# Fitting a nanobody to a DUF1599 protein

How can a binder cover exposed hydrophobic side chains while accommodating the acids and bases among them? That is the problem posed by this mostly helical site on a bacterial DUF1599 domain-containing protein.

Target sequence: MNKVEIHKEICNTLHDTYKAKNADYGDSFSKVRQEYPKAILIRLMDKLERLKRLYEIDYEPQVDESINDTLLDLANYAILELIEREAE

Starting nanobody: DVQLVESGGGLVQAGGSLRLSCAASGFTYDDYDDYWGRQAPGKGREWVSGISWSGGFTAYASSVKGRFTISRDNAKNTLYLQMNNLKPEDTALYYCAKIVYESGGFRLYWGQGTQVTVSS

Folding the sequences together gives this model.
């Protein structure tokens, strides 16, 4: 699969994750954001600190999988904030 | 079941210091962020400070930056707010909050608060 197709598949994975979470809890992120507007920044920074620590560990399959999961989390949280900004 | 209890509030003269604590019970999550908020009489709630789960990132409202310090002792499950150089405008009900990130959503927990009164 070429890189254009890989990019599309990652975007589809992120979308499926969002659909599942939104169906379960509705606008829970919107409600948190109303009370704590900077919550997204703190959450993103936490994922970056986790990623930094994972890159300091020697390669193992579980570390590599954890890096991928952390990157996907970062992307989804960023998209959540973009959605709120667009809907404003 | 989940309970957050603040302590350490009271009456203090301007320029003084207080240290607030937030103890959690019945709280079994291990991936969440901690926050302090406050509510002055007749006003809406105001975000004060936050700290990430790892402890690697802190943030402050501009009105308290340089005077307040958020910290957490994970061994004691206790969140702290060190408040220095207190001003009358810091008078408020101070409450801690936790935002838990679960599969399927976000959960917000908060306590009932502890009163801080700063006299001029």
């Amino acid at each position: 699969m070429n890189k254009v197709e890989i990019h599309k598949e990652i975007c589809n994975t992120l979308h499926d994750t969002y659909k599942a979470k939104n169906a379960d809890y509705g606008d829970s992120f919107s409600k948190v954001r109303q009370e704590y507007p900077k919550a997204i920044l703190i959450r993103l920074m936490d994922k970056l600190e986790r990623l930094k620590r994972l890159y300091e560990i020697d390669y193992e399959p579980q570390v590599d999988e954890s890096i991928n999961d952390t990157l996907l989390d970062l992307a989804n949280y960023a998209i959540l904030e973009l959605i709120e900004r667009e809907a404003e | 079941d989940v309970q957050l209890v603040e302590s350490g509030g009271g009456l203090v003269q301007a320029g003084g210091s207080l240290r607030l604590s937030c103890a959690a019970s019945g709280f079994t999550y291990d991936d969440y962020d901690d926050y302090w908020g406050r509510q002055a009489p007749g006003k809406g709630r105001e975000w004060v400070s936050g700290i990430s789960w790892s402890g690697g990132f802190t943030a402050y409202a501009s009105s308290v930056k340089g005077r307040f310090t958020i910290s957490r002792d994970n061994a004691k499950n206790t969140l702290y707010l060190q408040m220095n150089n207190l001003k009358p405008e810091d008078t408020a009900l101070y409450y801690c909050a936790k935002i838990v990130y679960e599969s399927g959503g976000f959960r917000l927990y908060w306590g009932q608060g502890t009163q801080v009164t700063v006299s001029s």

All structures and outcomes here are computed, so they are plausible predictions that no measurement has verified. Numbering is sequential along each chain, not by an antibody scheme. Each variant is compared with its parent, the best design so far, and substitutions carry forward only where stated.

## 1. G105A

Problem: What does adding a methyl group to CDR3 with G105A do?

Solution: Predicted affinity is essentially unchanged. Glycine grazes target Y25 and S28, and alanine adds only a glancing contact with target D24.

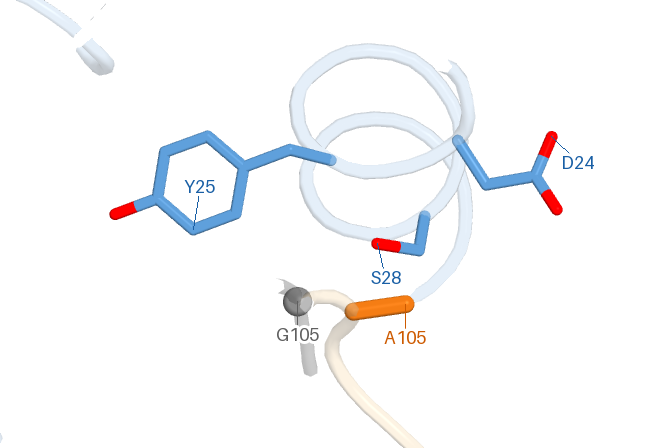
G105A beside target D24, Y25 and S28, with the old side chain gray, the new one orange and target residues blue. Only one of the repeated predictions is pictured each time, with dashes for its possible hydrogen bonds; a bond that most other predictions lack is treated as absent in the text.

## 2. G50L/Y101V

Problem: How does G50L/Y101V, in CDR2 and CDR3, fare?

Solution: It is expected to reduce affinity greatly. In the parent, G50 skims target I42 and binder Y101 rests against target R43. The variant cannot be placed reliably, so crowding by leucine and loss of ring packing are only possible causes.

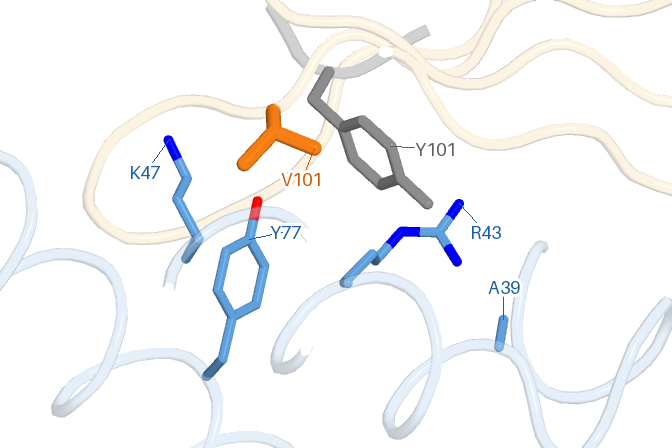
Y101V with target A39, R43, K47 and Y77.

## 3. F106V

Problem: What follows when F106V shrinks a CDR3 side chain?

Solution: The predicted effect is positive, and F106V is kept. Valine retains the backbone hydrogen bond to target S28 and packing against S28, F29 and V32, but gives up target Y77 and L80. Binder Y101 gains contact with target F29, suggesting that the loop settles better around a smaller residue.

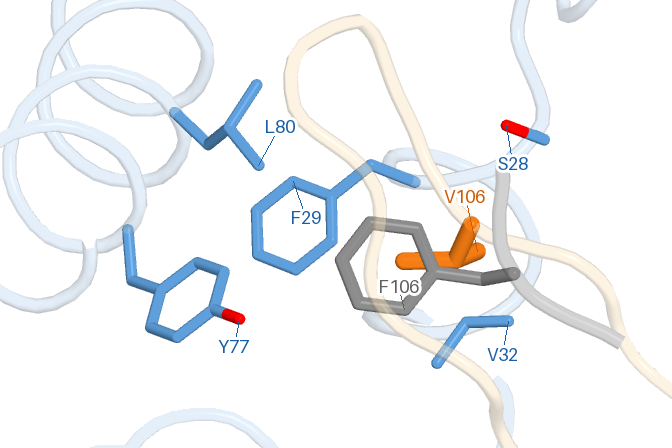
F106V among target S28, F29, V32, Y77 and L80.

## 4. E102W

Problem: What if E102W trades a CDR3 acid for an aromatic ring?

Solution: The predicted effect is neutral. Glutamate's hydrogen bond and packing with target Y25 give way to a faint touch on target Y77, and binder V106 loses its backbone hydrogen bond. The contacts do not explain why this is tolerated.

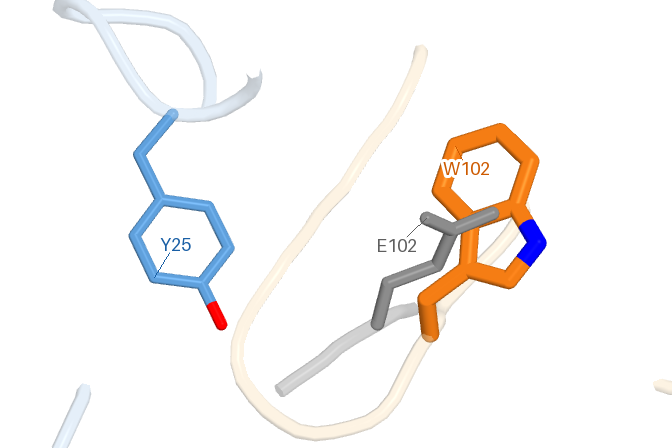
E102W beside target Y25.

## 5. D33W/S103F

Problem: What comes of placing rings in CDR1 and CDR3 with D33W/S103F?

Solution: The predicted effect is strongly negative. Binder D33 had touched target I42 and formed a salt bridge with R43, while binder S103 made only light contacts. No dependable pose emerges, though losing the charge pair could contribute.

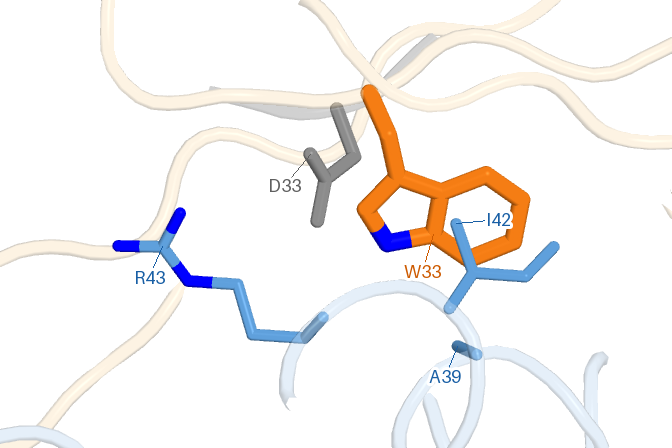
D33W with target A39, I42 and R43.

## 6. Y35T/W53F

Problem: How does trimming CDR1 and CDR2 with Y35T/W53F turn out?

Solution: Affinity is expected to stay about level. Threonine keeps target Y36 but loses A39 and I42, while either ring at binder position 53 only brushes target R43 and D46. New packing by binder W47 and F57 may offset losses here and elsewhere.

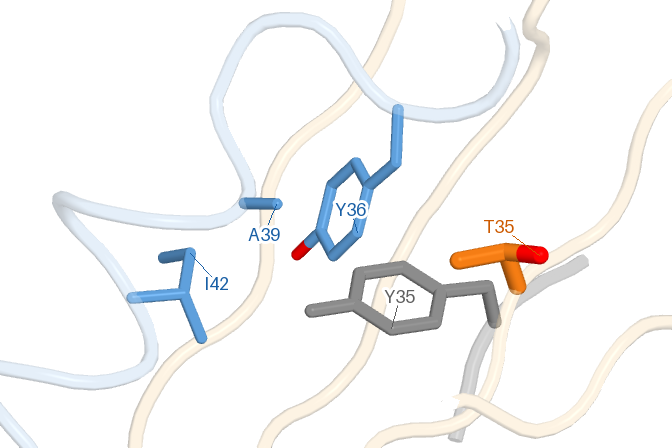
Y35T with target Y36, A39 and I42.

## 7. D33E/Y101M

Problem: D33E/Y101M lengthens an acid and replaces a ring with a flexible chain. What results?

Solution: The pair is expected to reduce affinity. In the parent, both positions meet target R43, and the tyrosine also lies against target F29 and Y77. The variant's pose is uncertain, but reach and shape may matter alongside charge and hydrophobicity.

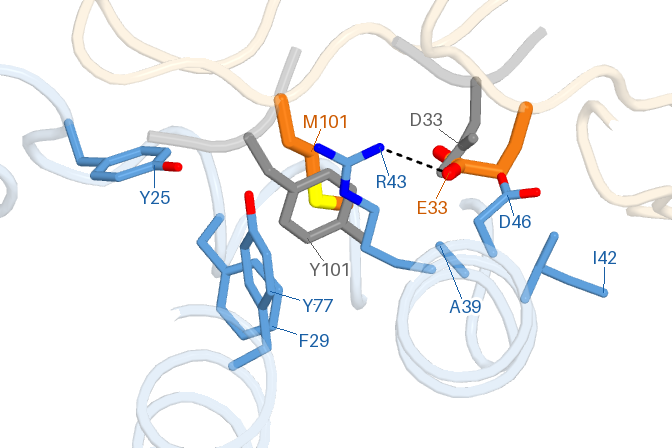
D33E/Y101M near target F29, I42, R43, D46 and Y77.

## 8. S52N/F57N

Problem: What happens when S52N/F57N puts two amides in CDR2?

Solution: A large reduction in affinity is expected. Binder S52 had contacted target D46, and binder F57 had covered target I42 and M45. Asparagine is plausibly a poor cover for that hydrophobic patch, although no reliable structure shows this.

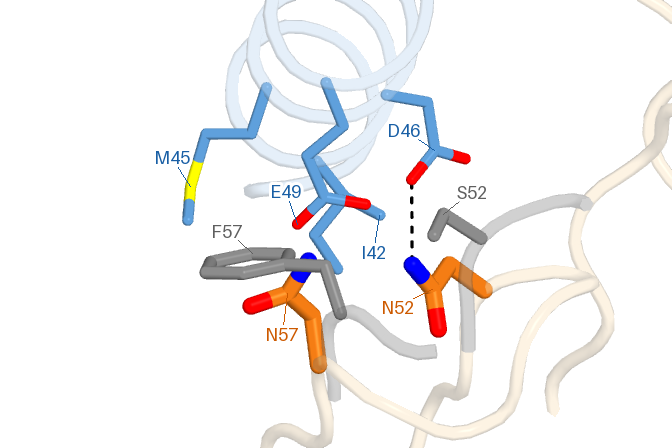
S52N/F57N with target I42, M45, D46 and E49.

## 9. I99M/S103Q

Problem: How does CDR3 take the longer side chains of I99M/S103Q?

Solution: The predicted effect is negative. The parent's isoleucine sits against target V32 and Y36, and its serine skims target T17, K21 and N76. With the new contacts unresolved, the cause remains open.

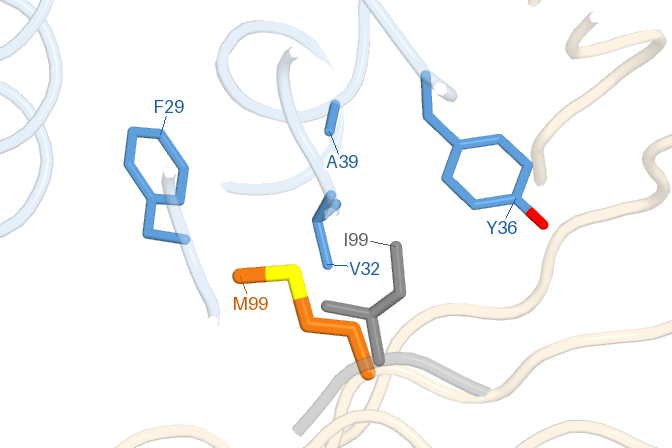
I99M with target F29, V32, Y36 and A39.

## 10. S52Q/Y101V

Problem: What does S52Q/Y101V do?

Solution: It is expected to reduce affinity sharply, and no clear pose is found. Glutamine may be too long for serine's place beside target D46, and valine too short to span target F29, R43 and Y77 as tyrosine does.

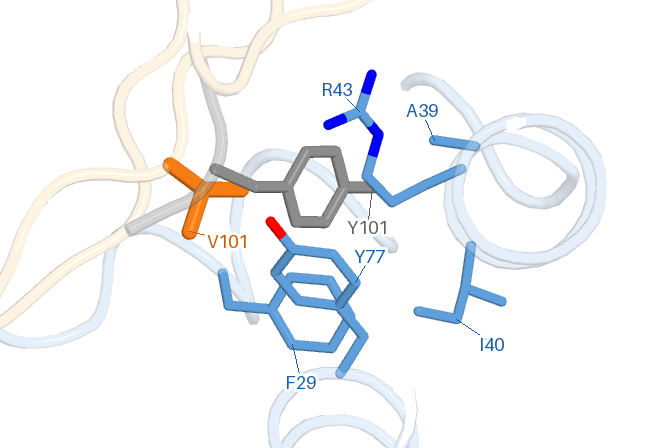
Y101V, overlaid on the parent's pose, near target F29, R43 and Y77.

## 11. Y35W/Y101A

Problem: What if Y35W/Y101A enlarges one ring and removes another?

Solution: The predicted effect is heavily negative. Binder Y35 had lain against target Y36, A39 and I42, where tryptophan might be cramped. Alanine might leave a gap beside target R43, but the variant's placement is too uncertain to tell.

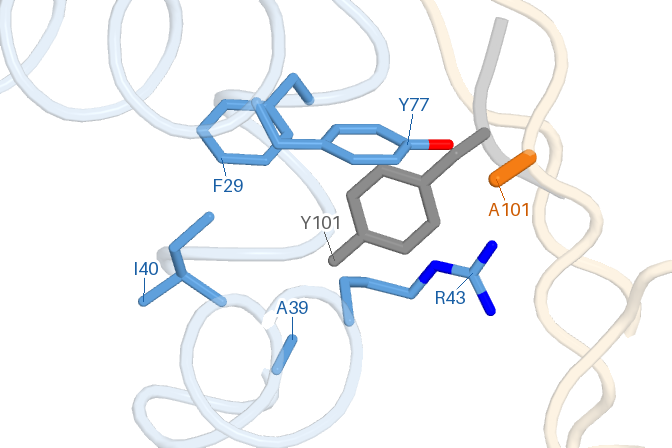
Y101A near target F29, R43 and Y77.

## 12. Y32N/Y101R

Problem: How does replacing two tyrosines through Y32N/Y101R play out?

Solution: Predicted affinity falls steeply, with no trustworthy pose. Binder Y32 had only grazed target R43, whereas binder Y101 had packed against it, so an arginine there could be repelled. Every variant replacing Y101 has fared worse, though always with a second substitution.

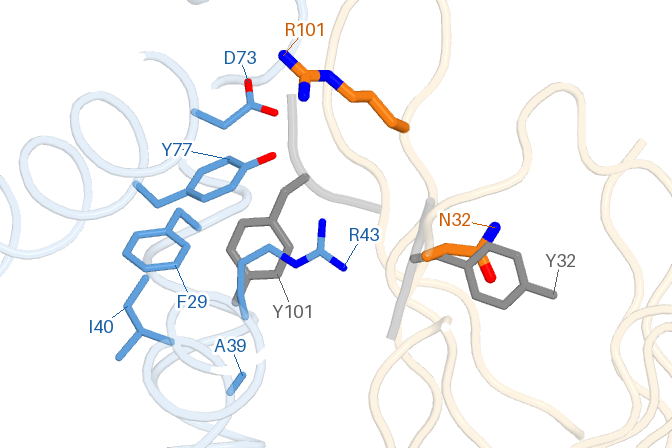
Y32N/Y101R, overlaid on the parent's pose, near target F29, R43, D73 and Y77.

## 13. G56R/E102D

Problem: G56R/E102D adds a base to CDR2 and shortens a CDR3 acid. What follows?

Solution: It is expected to enhance affinity greatly, and both substitutions are kept. Where glycine had no steady contact, arginine forms a salt bridge with target E49, despite target R53 nearby. Aspartate preserves the hydrogen bond to target Y25 and adds a salt bridge to target K21. Either charge pair, or both, could account for the gain.

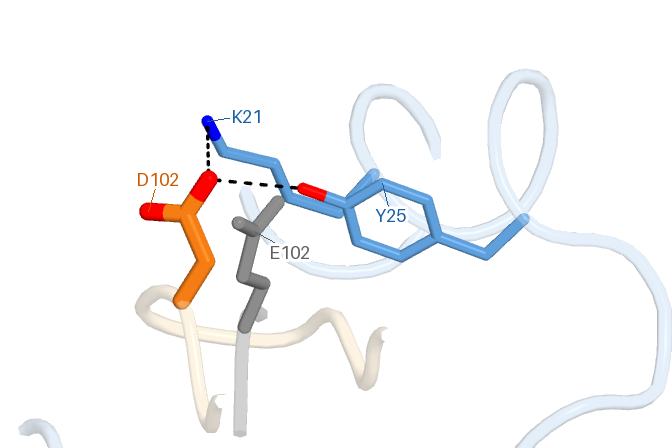
E102D with target K21 and Y25.

## 14. S103G/G104P

Problem: What does altering CDR3 backbone flexibility with S103G/G104P do?

Solution: The predicted effect is positive, making this the new parent. Both positions had touched the target only lightly. Now the glycine backbone hydrogen-bonds to target Y77, and proline nestles against target T17, Y18, K21, N76 and L80. Glycine may permit a turn that proline stiffens.

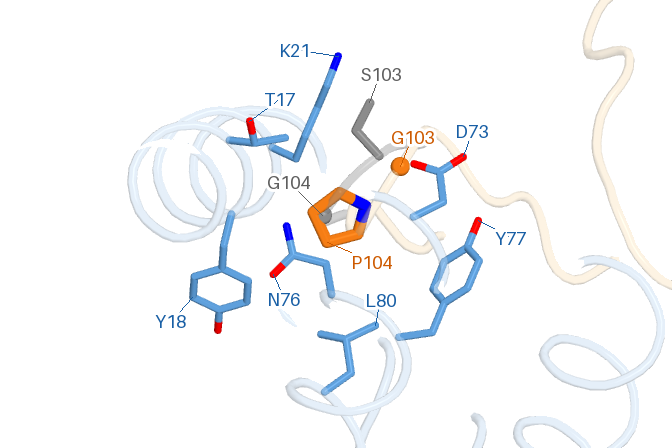
S103G/G104P among target T17, Y18, K21, N76, Y77 and L80.

## 15. G103S

Problem: What happens when G103S alone restores the serine?

Solution: This is expected to reduce affinity. Serine hydrogen-bonds to target D73 and N76, but the backbone bond to target Y77 is lost, as is the bond from binder R107 to target D24. Next to proline, glycine's freedom seems worth more than added polar contacts.

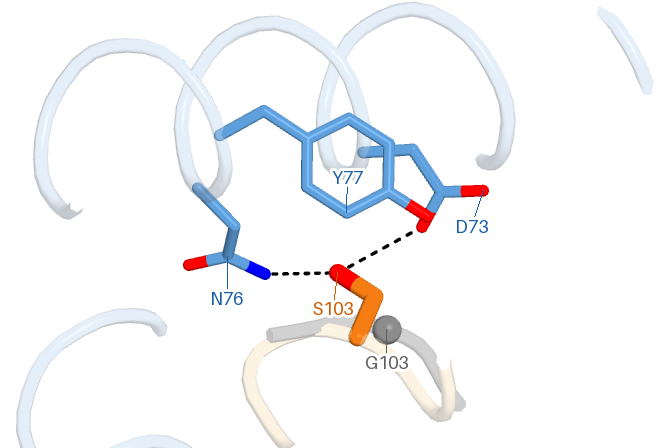
G103S with target D73, N76 and Y77.

## 16. I99V/R107A

Problem: How does shortening two CDR3 side chains with I99V/R107A fare?

Solution: It is expected to enhance affinity, and both carry forward. Valine keeps target V32 but loses Y36, while alanine keeps target Y25 but loses the hydrogen bond to the D24 backbone. Binder D33 regains target I42, yet the contacts do not readily explain the improvement.

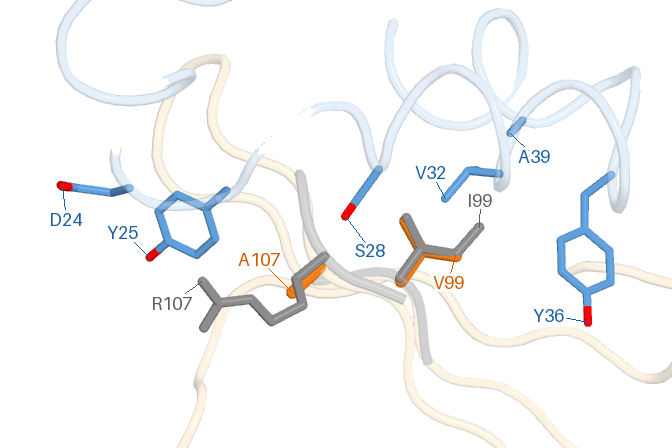
I99V/R107A near target D24, Y25, V32 and Y36.

## 17. Y35V/P104S

Problem: What results when Y35V/P104S removes two rings?

Solution: The predicted effect is strongly negative. Valine holds target Y36 but no longer reaches A39 or I42, and serine retains only target N76 from proline's broad footprint. Since Y35T gave up similar contacts in a neutral variant, proline's loss is the likelier cause, though it is not isolated.

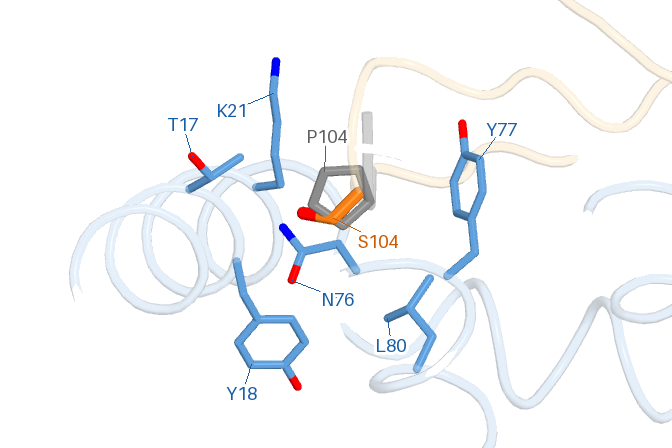
P104S among target T17, Y18, K21, N76 and L80.

## 18. F57V/V106F

Problem: What if F57V/V106F exchanges side chains between CDR2 and CDR3?

Solution: A large reduction in affinity is expected. Binder position 57 trades target E49 for I42, and phenylalanine at 106 regains target V32, Y77 and L80. Meanwhile, binder D31 and D33 lose their salt bridges to target K47 and R43, respectively. The exchange may shift the binder enough to separate these charges.

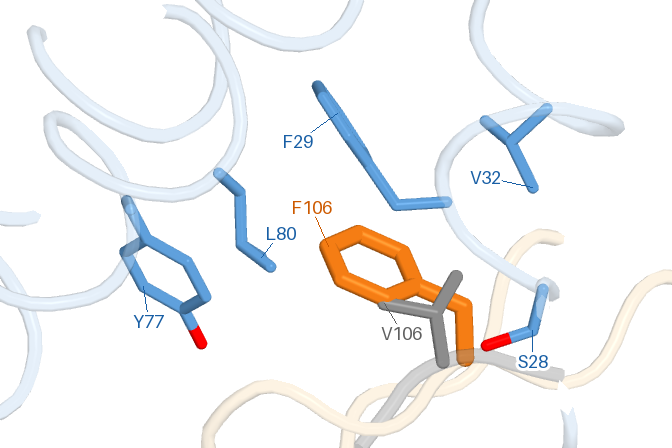
V106F among target S28, F29, V32, Y77 and L80.

## The resulting design

The best design carries G56R/I99V/E102D/S103G/G104P/F106V/R107A. Its interface is modelled with confidence, and its predicted affinity is far above that of the start.

Final sequence: DVQLVESGGGLVQAGGSLRLSCAASGFTYDDYDDYWGRQAPGKGREWVSGISWSGRFTAYASSVKGRFTISRDNAKNTLYLQMNNLKPEDTALYYCAKVVYDGPGVALYWGQGTQVTVSS

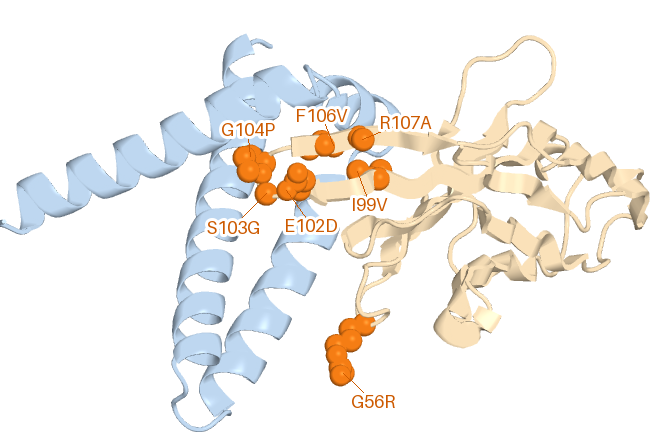
The final complex, with the target pale blue, the binder pale orange and side chains that differ from the start as orange spheres.

## What does this target want?

The predictions favor acids facing the target's bases: binder D31 and D33 at target R43, with the former also reaching K47, and binder D102 at target K21. Small hydroxyl side chains at binder positions 52 and 54 hydrogen-bond to target D46. Binder R56 lies against target E49, although their salt bridge is absent from the final model.

For packing, they favor aromatic rings at binder positions 57, over target M45, and 101, against target R43 and Y77, on evidence from paired substitutions. Binder Y35 and W47 cover target Y36. Elsewhere in CDR3, compact residues do best: valine at 99 and 106, glycine and proline at 103 and 104, and alanine at 107.

The predictions caution against replacing binder D33, S52, F57, Y101 or P104, and against restoring serine at 103 or phenylalanine at 106, where extra contacts accompany weaker predicted binding.